Substitutions in a minibinder against a winged helix-turn-helix regulator

The target is a winged helix-turn-helix transcriptional regulator from Eubacteriales.

Target sequence: MMMNGHGLDISVEAYREAAKELDRVWSRLSRACGLSEGEYWALVMIREGCTTQTEISEQLSMNKQTVHSALKQLIRRGIVRLETQPGNLRVKEIVLTEAGESFTEKYVDTMMDIEERVWNELTKAERREMIRASQKYNRLLKKALEQYFES

Starting binder sequence: VKRAIYERLLYAYRRFRASGGSDPEDREALIDAALDAADLYIEIIKEEGVKSKMSKMAVAQAFYYRRKLLAGEGVEQIAESLLEIYEALLE

Folding the sequences together gives this model.
């Protein structure tokens, strides 16, 4: 994106380009640890306490087939395993292996710390506006699409 | 409900700061208030229904806050972050 003195580009295209740059930054992280994006997000939620595929899918609004495929890869790589749940032998919980604990510390925990640090480098006004504007835009877009599909 | 959660968190935070962070009861109250704030924030994000990467990042960060709070880590810093989030949500 290019700025022309006072002519800061405030178009939706400039917004979309900034969002794509953020995606590229995050994609570098997943490539560095050898995981697909879906595998990375599944692992993040497992680290943060999700123990079932349904829970991961629900918390991040991820397609169930994508979560299933991601889990299979994480098991194959020895990062997680399935463990029988006490009191319900039909339900297996996802748990980190010892290797998985080290892996998530290196790639997941570190990134959460980095993001928090970067977030705090913004001014309070910038952080507040990013939260408010994002939620307002999402609500307006959702409302417009609902009206469109009902016509 | 957002305002009630925010006001409870702010009160616990101010008490925590006033005691210099050394009162175990103030620390426990702050942890509890922050956990409730993180939990409600997760529900607010999910009700938006938007599956953007930014929404996934926000959910993951709120769960990260929960894990740290349960471990008693970063309590003051996390409380400050949650207060700021709620100040934006309440405008």
């Amino acid at each position: 994106m290019m700025m022309n003195g006072h002519g800061l580009d405030i178009s939706v295209e400039a917004y979309r380009e900034a969002a794509k740059e953020l995606d590229r930054v995050w994609s570098r992280l997943s490539r560095a640890c050898g995981l697909s994006e879906g595998e990375y997000w599944a692992l993040v939620m497992i680290r943060e306490g999700c123990t079932t595929q349904t829970e991961i899918s629900e918390q991040l609004s991820m397609n169930k087939q994508t979560v299933h495929s991601a889990l299979k890869q994480l098991i194959r790589r020895g990062i997680v395993r399935l463990e029988t749940q006490p009191g319900n032998l039909r339900v297996k919980e996802i748990v980190l292996t010892e290797a998985g604990e080290s892996f998530t510390e290196k790639y997941v925990d570190t990134m959460m710390d980095i993001e928090e640090r970067v977030w705090n480098e913004l001014t309070k006004a910038e952080r507040r506006e990013m939260i408010r504007a994002s939620q307002k835009y999402n609500r307006l877009l959702k409302k417009a699409l609902e009206q469109y599909f009902e016509s | 409900v957002k305002r009630a959660i925010y006001e409870r968190l702010l009160y616990a935070y101010r008490r925590f700061r006033a005691s210099g962070g050394s009162d175990p009861e103030d620390r426990e109250a702050l942890i509890d208030a922050a956990l409730d704030a993180a939990d409600l924030y997760i529900e607010i994000i999910k009700e938006e229904g938007v599956k953007s990467k930014m929404s996934k990042m926000a959910v993951a960060q709120a769960f990260y806050y929960r894990r740290k709070l349960l471990a008693g880590e970063g309590v003051e810093q996390i409380a400050e972050s949650l207060l700021e989030i709620y100040e934006a949500l309440l405008e």

All structures and binding outcomes here are a computer model's predictions, and none has been measured.

With the starting binder as the template, the mutant p.Lys56Tyr with p.Tyr64Trp ranks about the same and is not kept. Both positions lie in the binder's third helix. Tyr56 rests against the target's Trp41, Leu60 and Met62 as the lysine did, suggesting that this patch takes a ring as readily as a long aliphatic stem. Trp64 still meets the target's Glu48 and Met112 but lacks the tyrosine's hydrogen bond to Asp113.

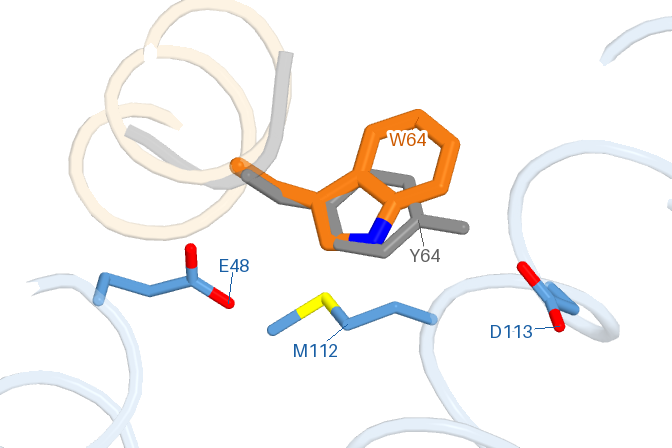
The p.Tyr64Trp substitution beside target Glu48, Met112 and Asp113, with the old side chain gray, the new one orange and target residues blue. Here and below, any dashes link polar atoms that lie close in one sampled model; a bond that most other predictions lack is treated as absent in the text.

Pairing p.Lys53Leu with p.Ala88Leu makes no real difference, and the template stays. In the third helix, Lys53 forms salt bridges with the target's Asp23 and Glu37. Leucine gives these up, stays against Asp23 and Trp26, and reaches Trp41, so nonpolar contact may compensate. In the fourth helix, Leu88 loses the alanine's fit against target Arg128 and Ile131 and only grazes Gln135.

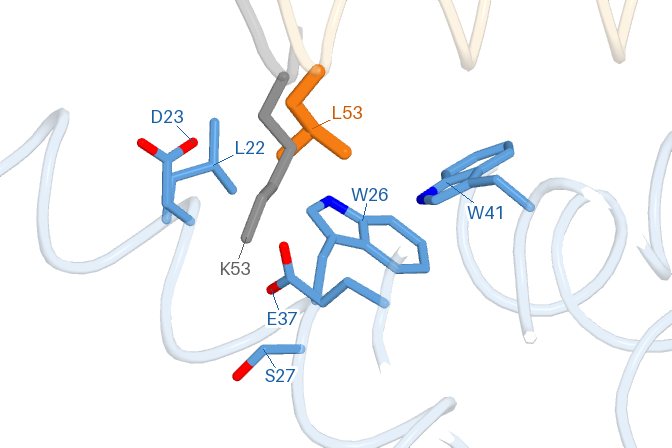
The p.Lys53Leu substitution with target Asp23, Trp26, Glu37 and Trp41.

The mutant p.Lys51Asp with p.Leu89Ile also ranks level with the template and is set aside. Loop residue Lys51 leans on the target's Ser61, which the shorter aspartate hardly reaches. Ile89, in the fourth helix, loses the leucine's contact with target Gln135. Neither contact seems to contribute much.

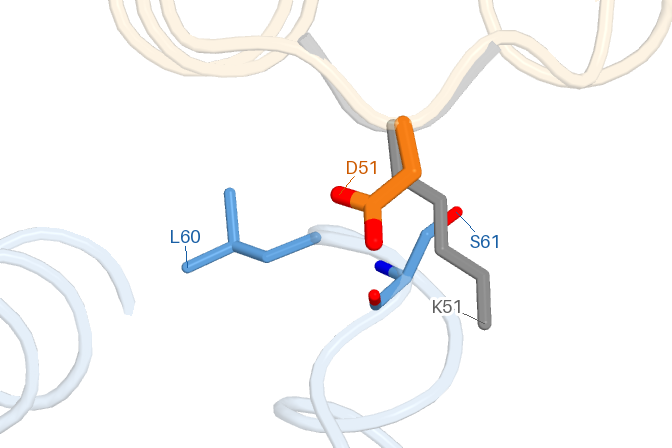
The p.Lys51Asp substitution near target Leu60 and Ser61.

Combining p.Lys51Asp, p.Lys56Arg and p.Gln61Met leaves the ranking essentially unchanged, so the template stands. Asp51 again only brushes the target's Ser61. Arg56 still lies against target Trp41 and Leu60, losing Met62 but donating a hydrogen bond to the Leu60 backbone. In the third helix, Met61 cannot replace the glutamine's hydrogen bond to target Glu116 and finds no lasting partner.

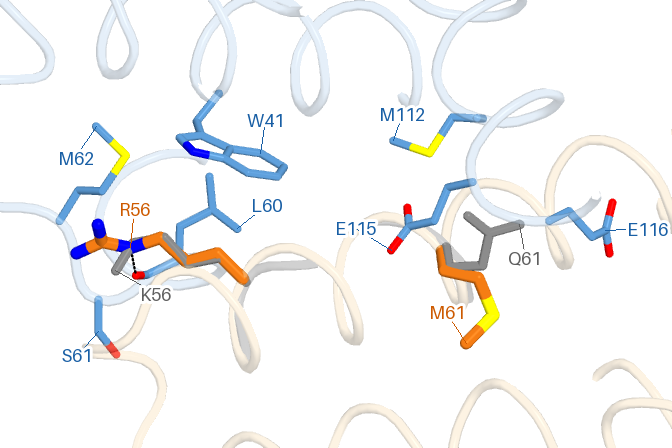
The p.Lys56Arg and p.Gln61Met substitutions with target Trp41, Leu60, Met62 and Glu116.

The mutant p.Arg67Glu with p.Ile85Val ranks far worse and is dropped. The model cannot place it reliably, so only the old contacts offer clues. Arg67, in the third helix, forms salt bridges with the target's Glu48 and Asp109, despite the like charge of Arg47 nearby. Glutamate would probably be repelled by those acids. Valine also shortens a fourth-helix side chain that touches target Ile131, and the two effects cannot be separated.

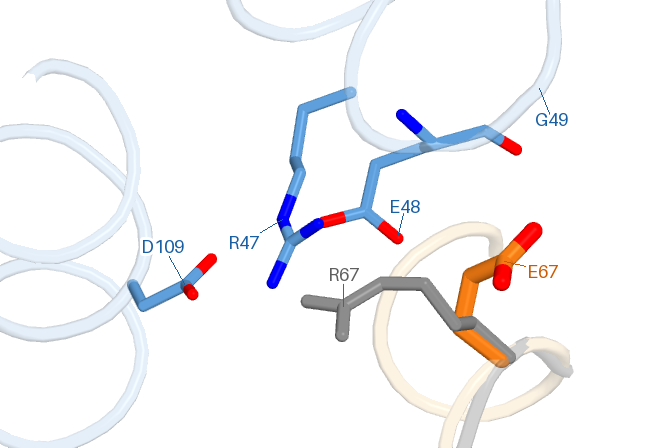
The p.Arg67Glu substitution laid onto the template's pose, near target Arg47, Glu48 and Asp109.

Together, p.Lys46Gln, p.Glu84Ile and p.Glu87Trp rank better, and this mutant becomes the template. In the second helix, Gln46 keeps the lysine's hydrogen bond to the target's Gln59 and also bonds to its backbone, as suits an amide that can both donate and accept. In the fourth helix, Ile84 gives up a salt bridge to target Arg127 and lies along Lys124, Arg127 and Arg128, whose long stems offer nonpolar surface. Trp87 likewise trades a salt bridge with Arg128 for packing. No single substitution can be credited.

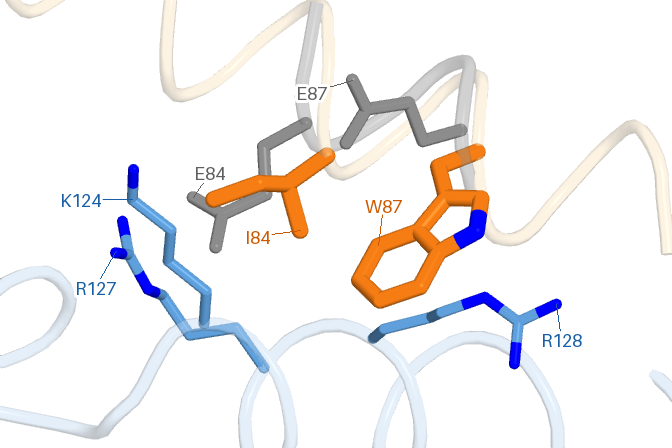
The p.Glu84Ile and p.Glu87Trp substitutions with target Lys124, Arg127 and Arg128.

Against this new template, p.Lys53Pro with p.Lys56Tyr and p.Gln61Arg ranks far worse and is discarded. Pro53 touches the target's Glu37 but loses the salt bridges to it and Asp23, and proline may disturb the helix. Tyr56 preserves the lysine's contacts. Where Gln61 now only skims the target, Arg61 forms salt bridges with Glu115 and Glu116 and bonds to the Met112 backbone. Those contacts look favorable, which casts suspicion on the proline, although binder Gln46 also loses its bond to the backbone of target Gln59.

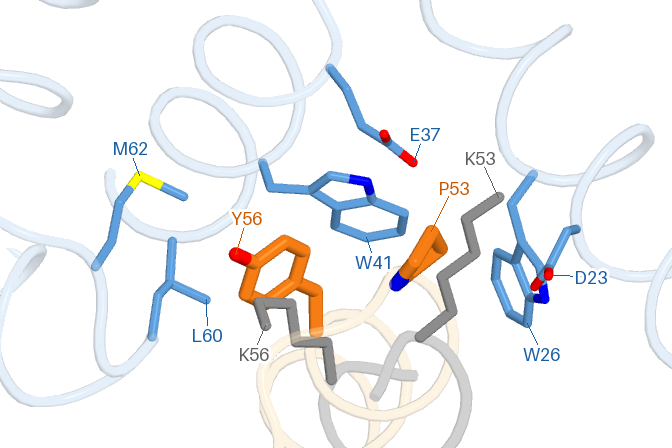
The p.Lys56Tyr and p.Lys53Pro substitutions with target Asp23, Glu37, Trp41, Leu60 and Met62.

The mutant p.Lys53Pro with p.Gln77Ser ranks worse and is not kept. Pro53 again forfeits the salt bridges, only grazing the target's Asp23 and Trp41. In the fourth helix, Gln77 has no stable partner, and serine comes just within reach of target Glu116 and Asn120. Elsewhere, binder Tyr65 loses its hold on target Glu116 and binder Gln46 its bond to the Gln59 backbone, so the disturbance seems to spread along the interface.

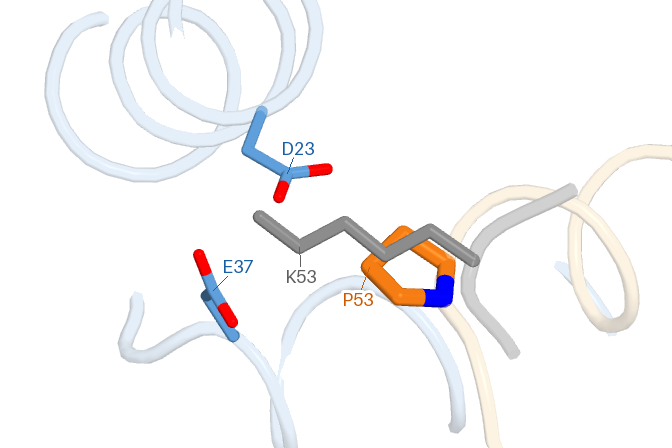
The p.Lys53Pro substitution near target Asp23 and Glu37.

With p.Lys56Met and p.Tyr65Asn, the binder ranks far worse, and the template is retained. No dependable bound arrangement emerges. Tyr65, in the third helix, both packs against and hydrogen-bonds to the target's Glu116, and asparagine is probably too short to do the same. Methionine might be expected to suit the nonpolar patch of target Trp41, Leu60 and Met62, but it removes the lysine's charge and cannot be cleared of blame.

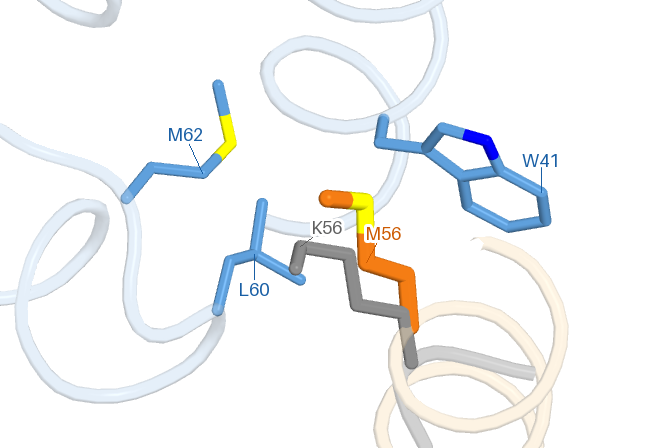
The p.Lys56Met substitution with target Trp41, Leu60 and Met62.

The mutant p.Ser81Asn with p.Trp87Glu ranks far better and takes over as the template. Ser81, in the fourth helix, hydrogen-bonds only to the target's Glu116, whereas the longer amide of asparagine links Glu116, Asn120 and Arg127. Glu87 restores the starting residue and its salt bridge to target Arg128, so tryptophan is not needed there. Nearby, binder Gln77 now bonds to target Asn120, and binder Glu80 pairs with target Arg127. This polar network plausibly explains the gain, though neither substitution is tested alone.

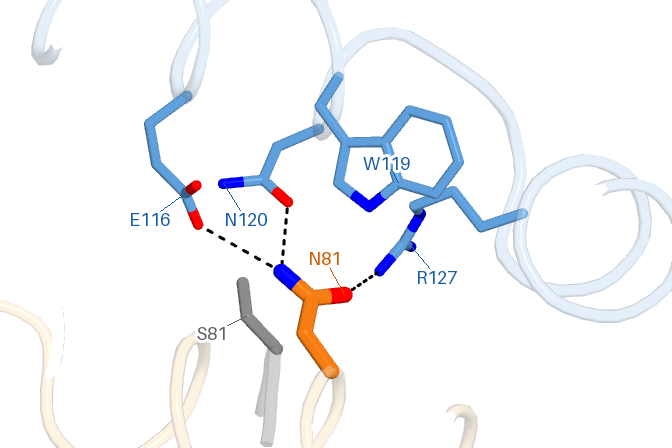
The p.Ser81Asn substitution with target Glu116, Trp119, Asn120 and Arg127.

Introducing p.Lys53Glu, p.Tyr64Trp and p.Gln77Ser gives a mutant that ranks worse and is left behind. Glu53 hydrogen-bonds to the target's Trp41 but puts a negative charge beside Glu37, formerly a salt-bridge partner. Trp64 keeps the packing on target Met112, Asp113 and Glu116 without the bond to Asp113. Ser77 appears too short for the glutamine's bond to target Asn120. Since Trp64 was tolerated earlier, the other substitutions are likelier causes.

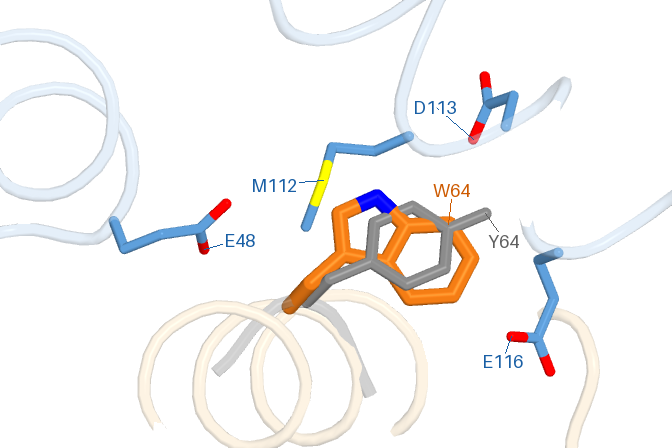
The p.Tyr64Trp substitution with target Glu48, Met112, Asp113 and Glu116.

The pair p.Val50Asp and p.Arg67Ala ranks far worse, leaving the template in place. Loop residue Val50 rests on the target's Leu60, a poor neighbor for a charged aspartate. Alanine removes the salt bridges from Arg67 to target Glu48 and Asp109. Neither new residue keeps a contact, and the binder docks differently. Both mutants lacking Arg67 fare badly, which suggests that it anchors the helix, although each carries another substitution.

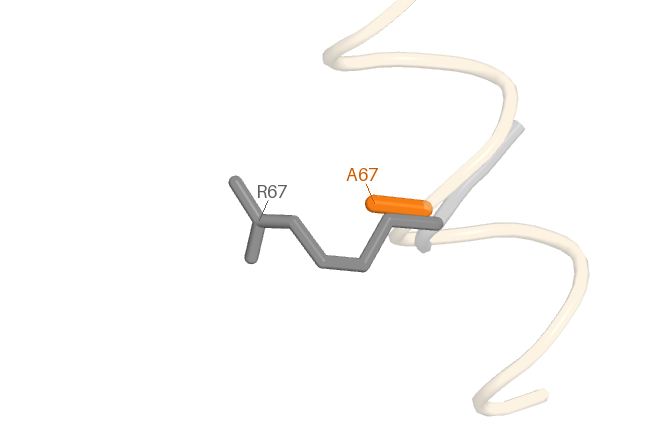
The p.Arg67Ala substitution with the template laid onto the mutant's pose, where no target residue is close enough to be drawn.

The mutant p.Gln46Glu with p.Lys53Asn and p.Lys56Leu ranks far worse and is dropped. Glu46 still bonds to the target's Gln59 but no longer to its backbone, perhaps because a carboxylate has no hydrogen to donate. Asn53 replaces the salt bridges with a hydrogen bond to target Asp23. The shorter Leu56 touches only Leu60 of the target's nonpolar patch, while binder Val50 and Val59 both slip off Leu60. These losses may add up.

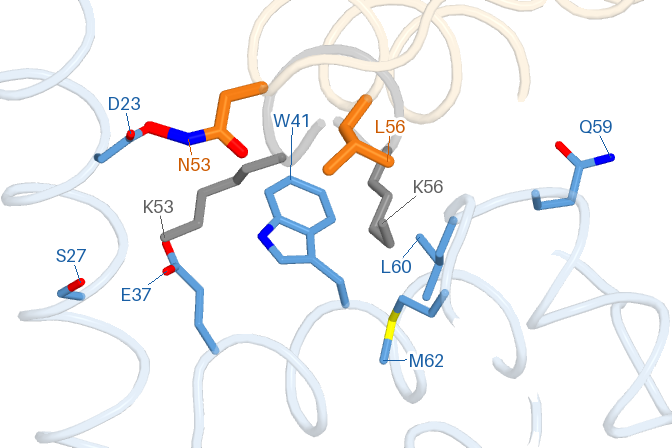
The p.Lys53Asn and p.Lys56Leu substitutions with target Asp23, Glu37, Trp41, Leu60 and Met62.

Pairing p.Lys53Tyr with p.Met54Asn ranks worse, so the template stays. Tyr53 exchanges the salt bridges for packing on the target's Trp26 and Trp41. Next along the helix, Asn54 loses the methionine's faint contact with target Leu22. Leucine at binder position 53 made a similar trade in an earlier template without evident cost, so lost charge alone does not explain the result. The ring's bulk or the asparagine may contribute.

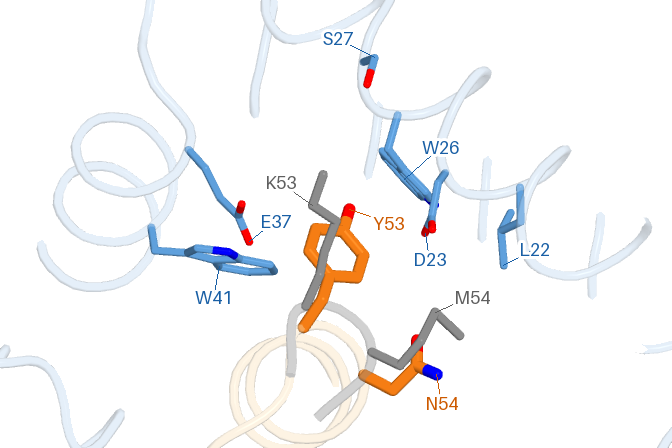
The p.Lys53Tyr and p.Met54Asn substitutions with target Leu22, Asp23, Trp26, Glu37 and Trp41.

The mutant p.Ala4Glu with p.Gln61Arg ranks better and becomes the template. Position 4, in the binder's first helix, makes no persistent target contact with either residue. Gln61 only skirts the target's Met112 and Glu116, whereas arginine lies against Met112, bonds to its backbone and forms salt bridges with Glu115 and Glu116. A long, positive side chain suits this acidic stretch and is the likely source of the gain, though an indirect effect of Glu4 remains possible. Its earlier poor showing probably reflects the accompanying substitutions.

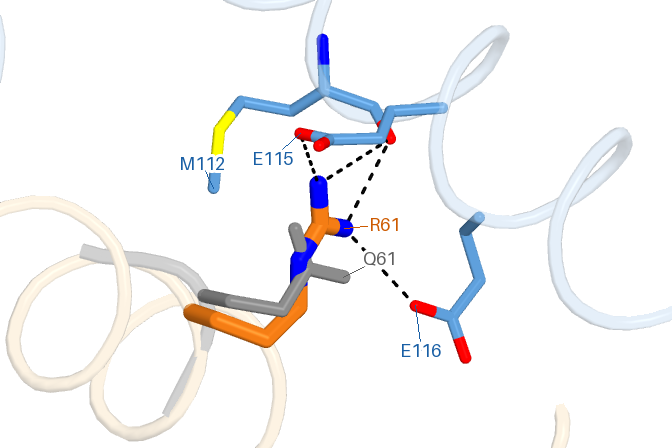
The p.Gln61Arg substitution with target Met112, Glu115 and Glu116.

Combining p.Val59Leu with p.Arg61Pro ranks far worse, and the mutant is discarded. Pro61 loses all the arginine's contacts and probably distorts the third helix. In that helix, Leu59 leaves the valine's seat on the target's Leu60 and only brushes Gln59. Binder Val50, Met57 and Phe63 also lose contact with target Leu60, Trp41 and Gln59, respectively, consistent with a poorly seated helix.

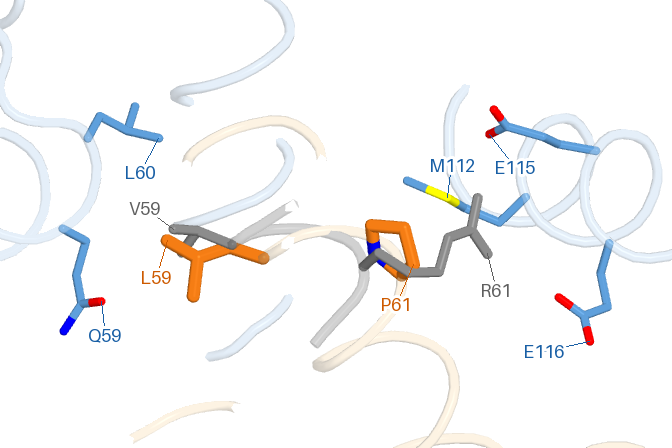
The p.Arg61Pro and p.Val59Leu substitutions with target Gln59, Leu60, Met112, Glu115 and Glu116.

The mutant p.Tyr64His with p.Glu80Val and p.Asn81Tyr ranks far worse and is not adopted. His64 hydrogen-bonds to the target's Glu48 instead of Asp113. Val80 loses the fourth helix's salt bridges to target Lys124 and Arg127. The bulky Tyr81 bonds only to target Asn120, giving up Glu116 and Arg127, and binder Tyr65 also lets go of Glu116. Dismantling this polar network is the likely cost, but the blame cannot be divided.

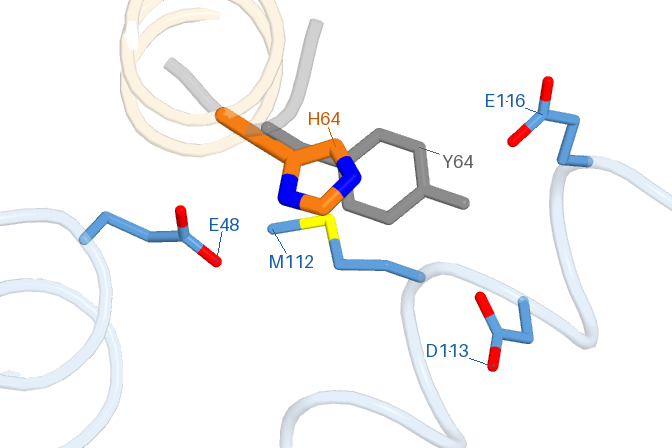
The p.Tyr64His substitution with target Glu48, Met112, Asp113 and Glu116.

The best design overall is the standing template, which carries p.Ala4Glu, p.Lys46Gln, p.Gln61Arg, p.Ser81Asn and p.Glu84Ile. It ranks far better than the starting binder, and its interface is predicted with confidence.

Final binder sequence: VKREIYERLLYAYRRFRASGGSDPEDREALIDAALDAADLYIEIIQEEGVKSKMSKMAVARAFYYRRKLLAGEGVEQIAENLLIIYEALLE

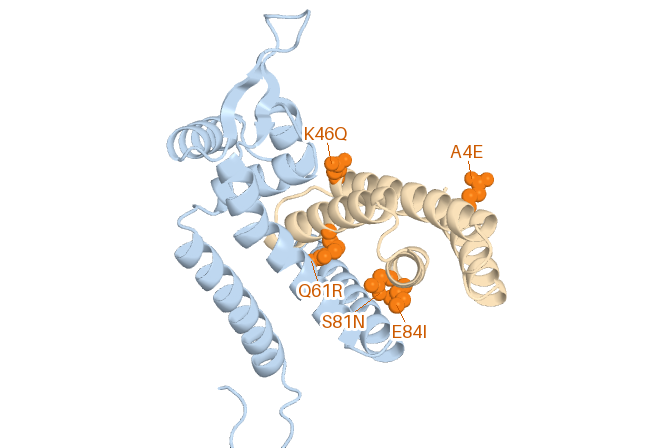
The whole final complex, with the target pale blue, the binder pale orange and side chains that differ from the start as orange spheres.

The predictions favor a third helix that brings positive charge to the target's acids, with binder Arg67 at Glu48 and Asp109, Arg61 at Glu115 and Glu116, and Lys68 at Asp113. Binder Tyr64 and Tyr65 add packing and hydrogen bonds at target Asp113 and Glu116, although tryptophan can be tolerated at 64. Lysine suits binder position 53, near target Asp23, and leucine is the only replacement tried there without a drop.

The target's Trp26, Trp41, Met45 and Leu60 are predicted to want nonpolar surface, supplied by binder Val50, Met57, Val59, Phe63 and a long or aromatic side chain at 56. Amides are favored at binder position 46, facing target Gln59, and at 77 and 81, around target Asn120. The target's basic Lys124, Arg127 and Arg128 are well matched by binder Glu80 and Glu87, with Ile84 against the arginine stems.

Because every mutant combines substitutions, the cautions are inferences too. The predictions disfavor proline in the third helix, loss of Arg67, acids at binder positions 46, 50 and 53, small replacements for Tyr65, and changes that break up the network around Glu80 and Asn81.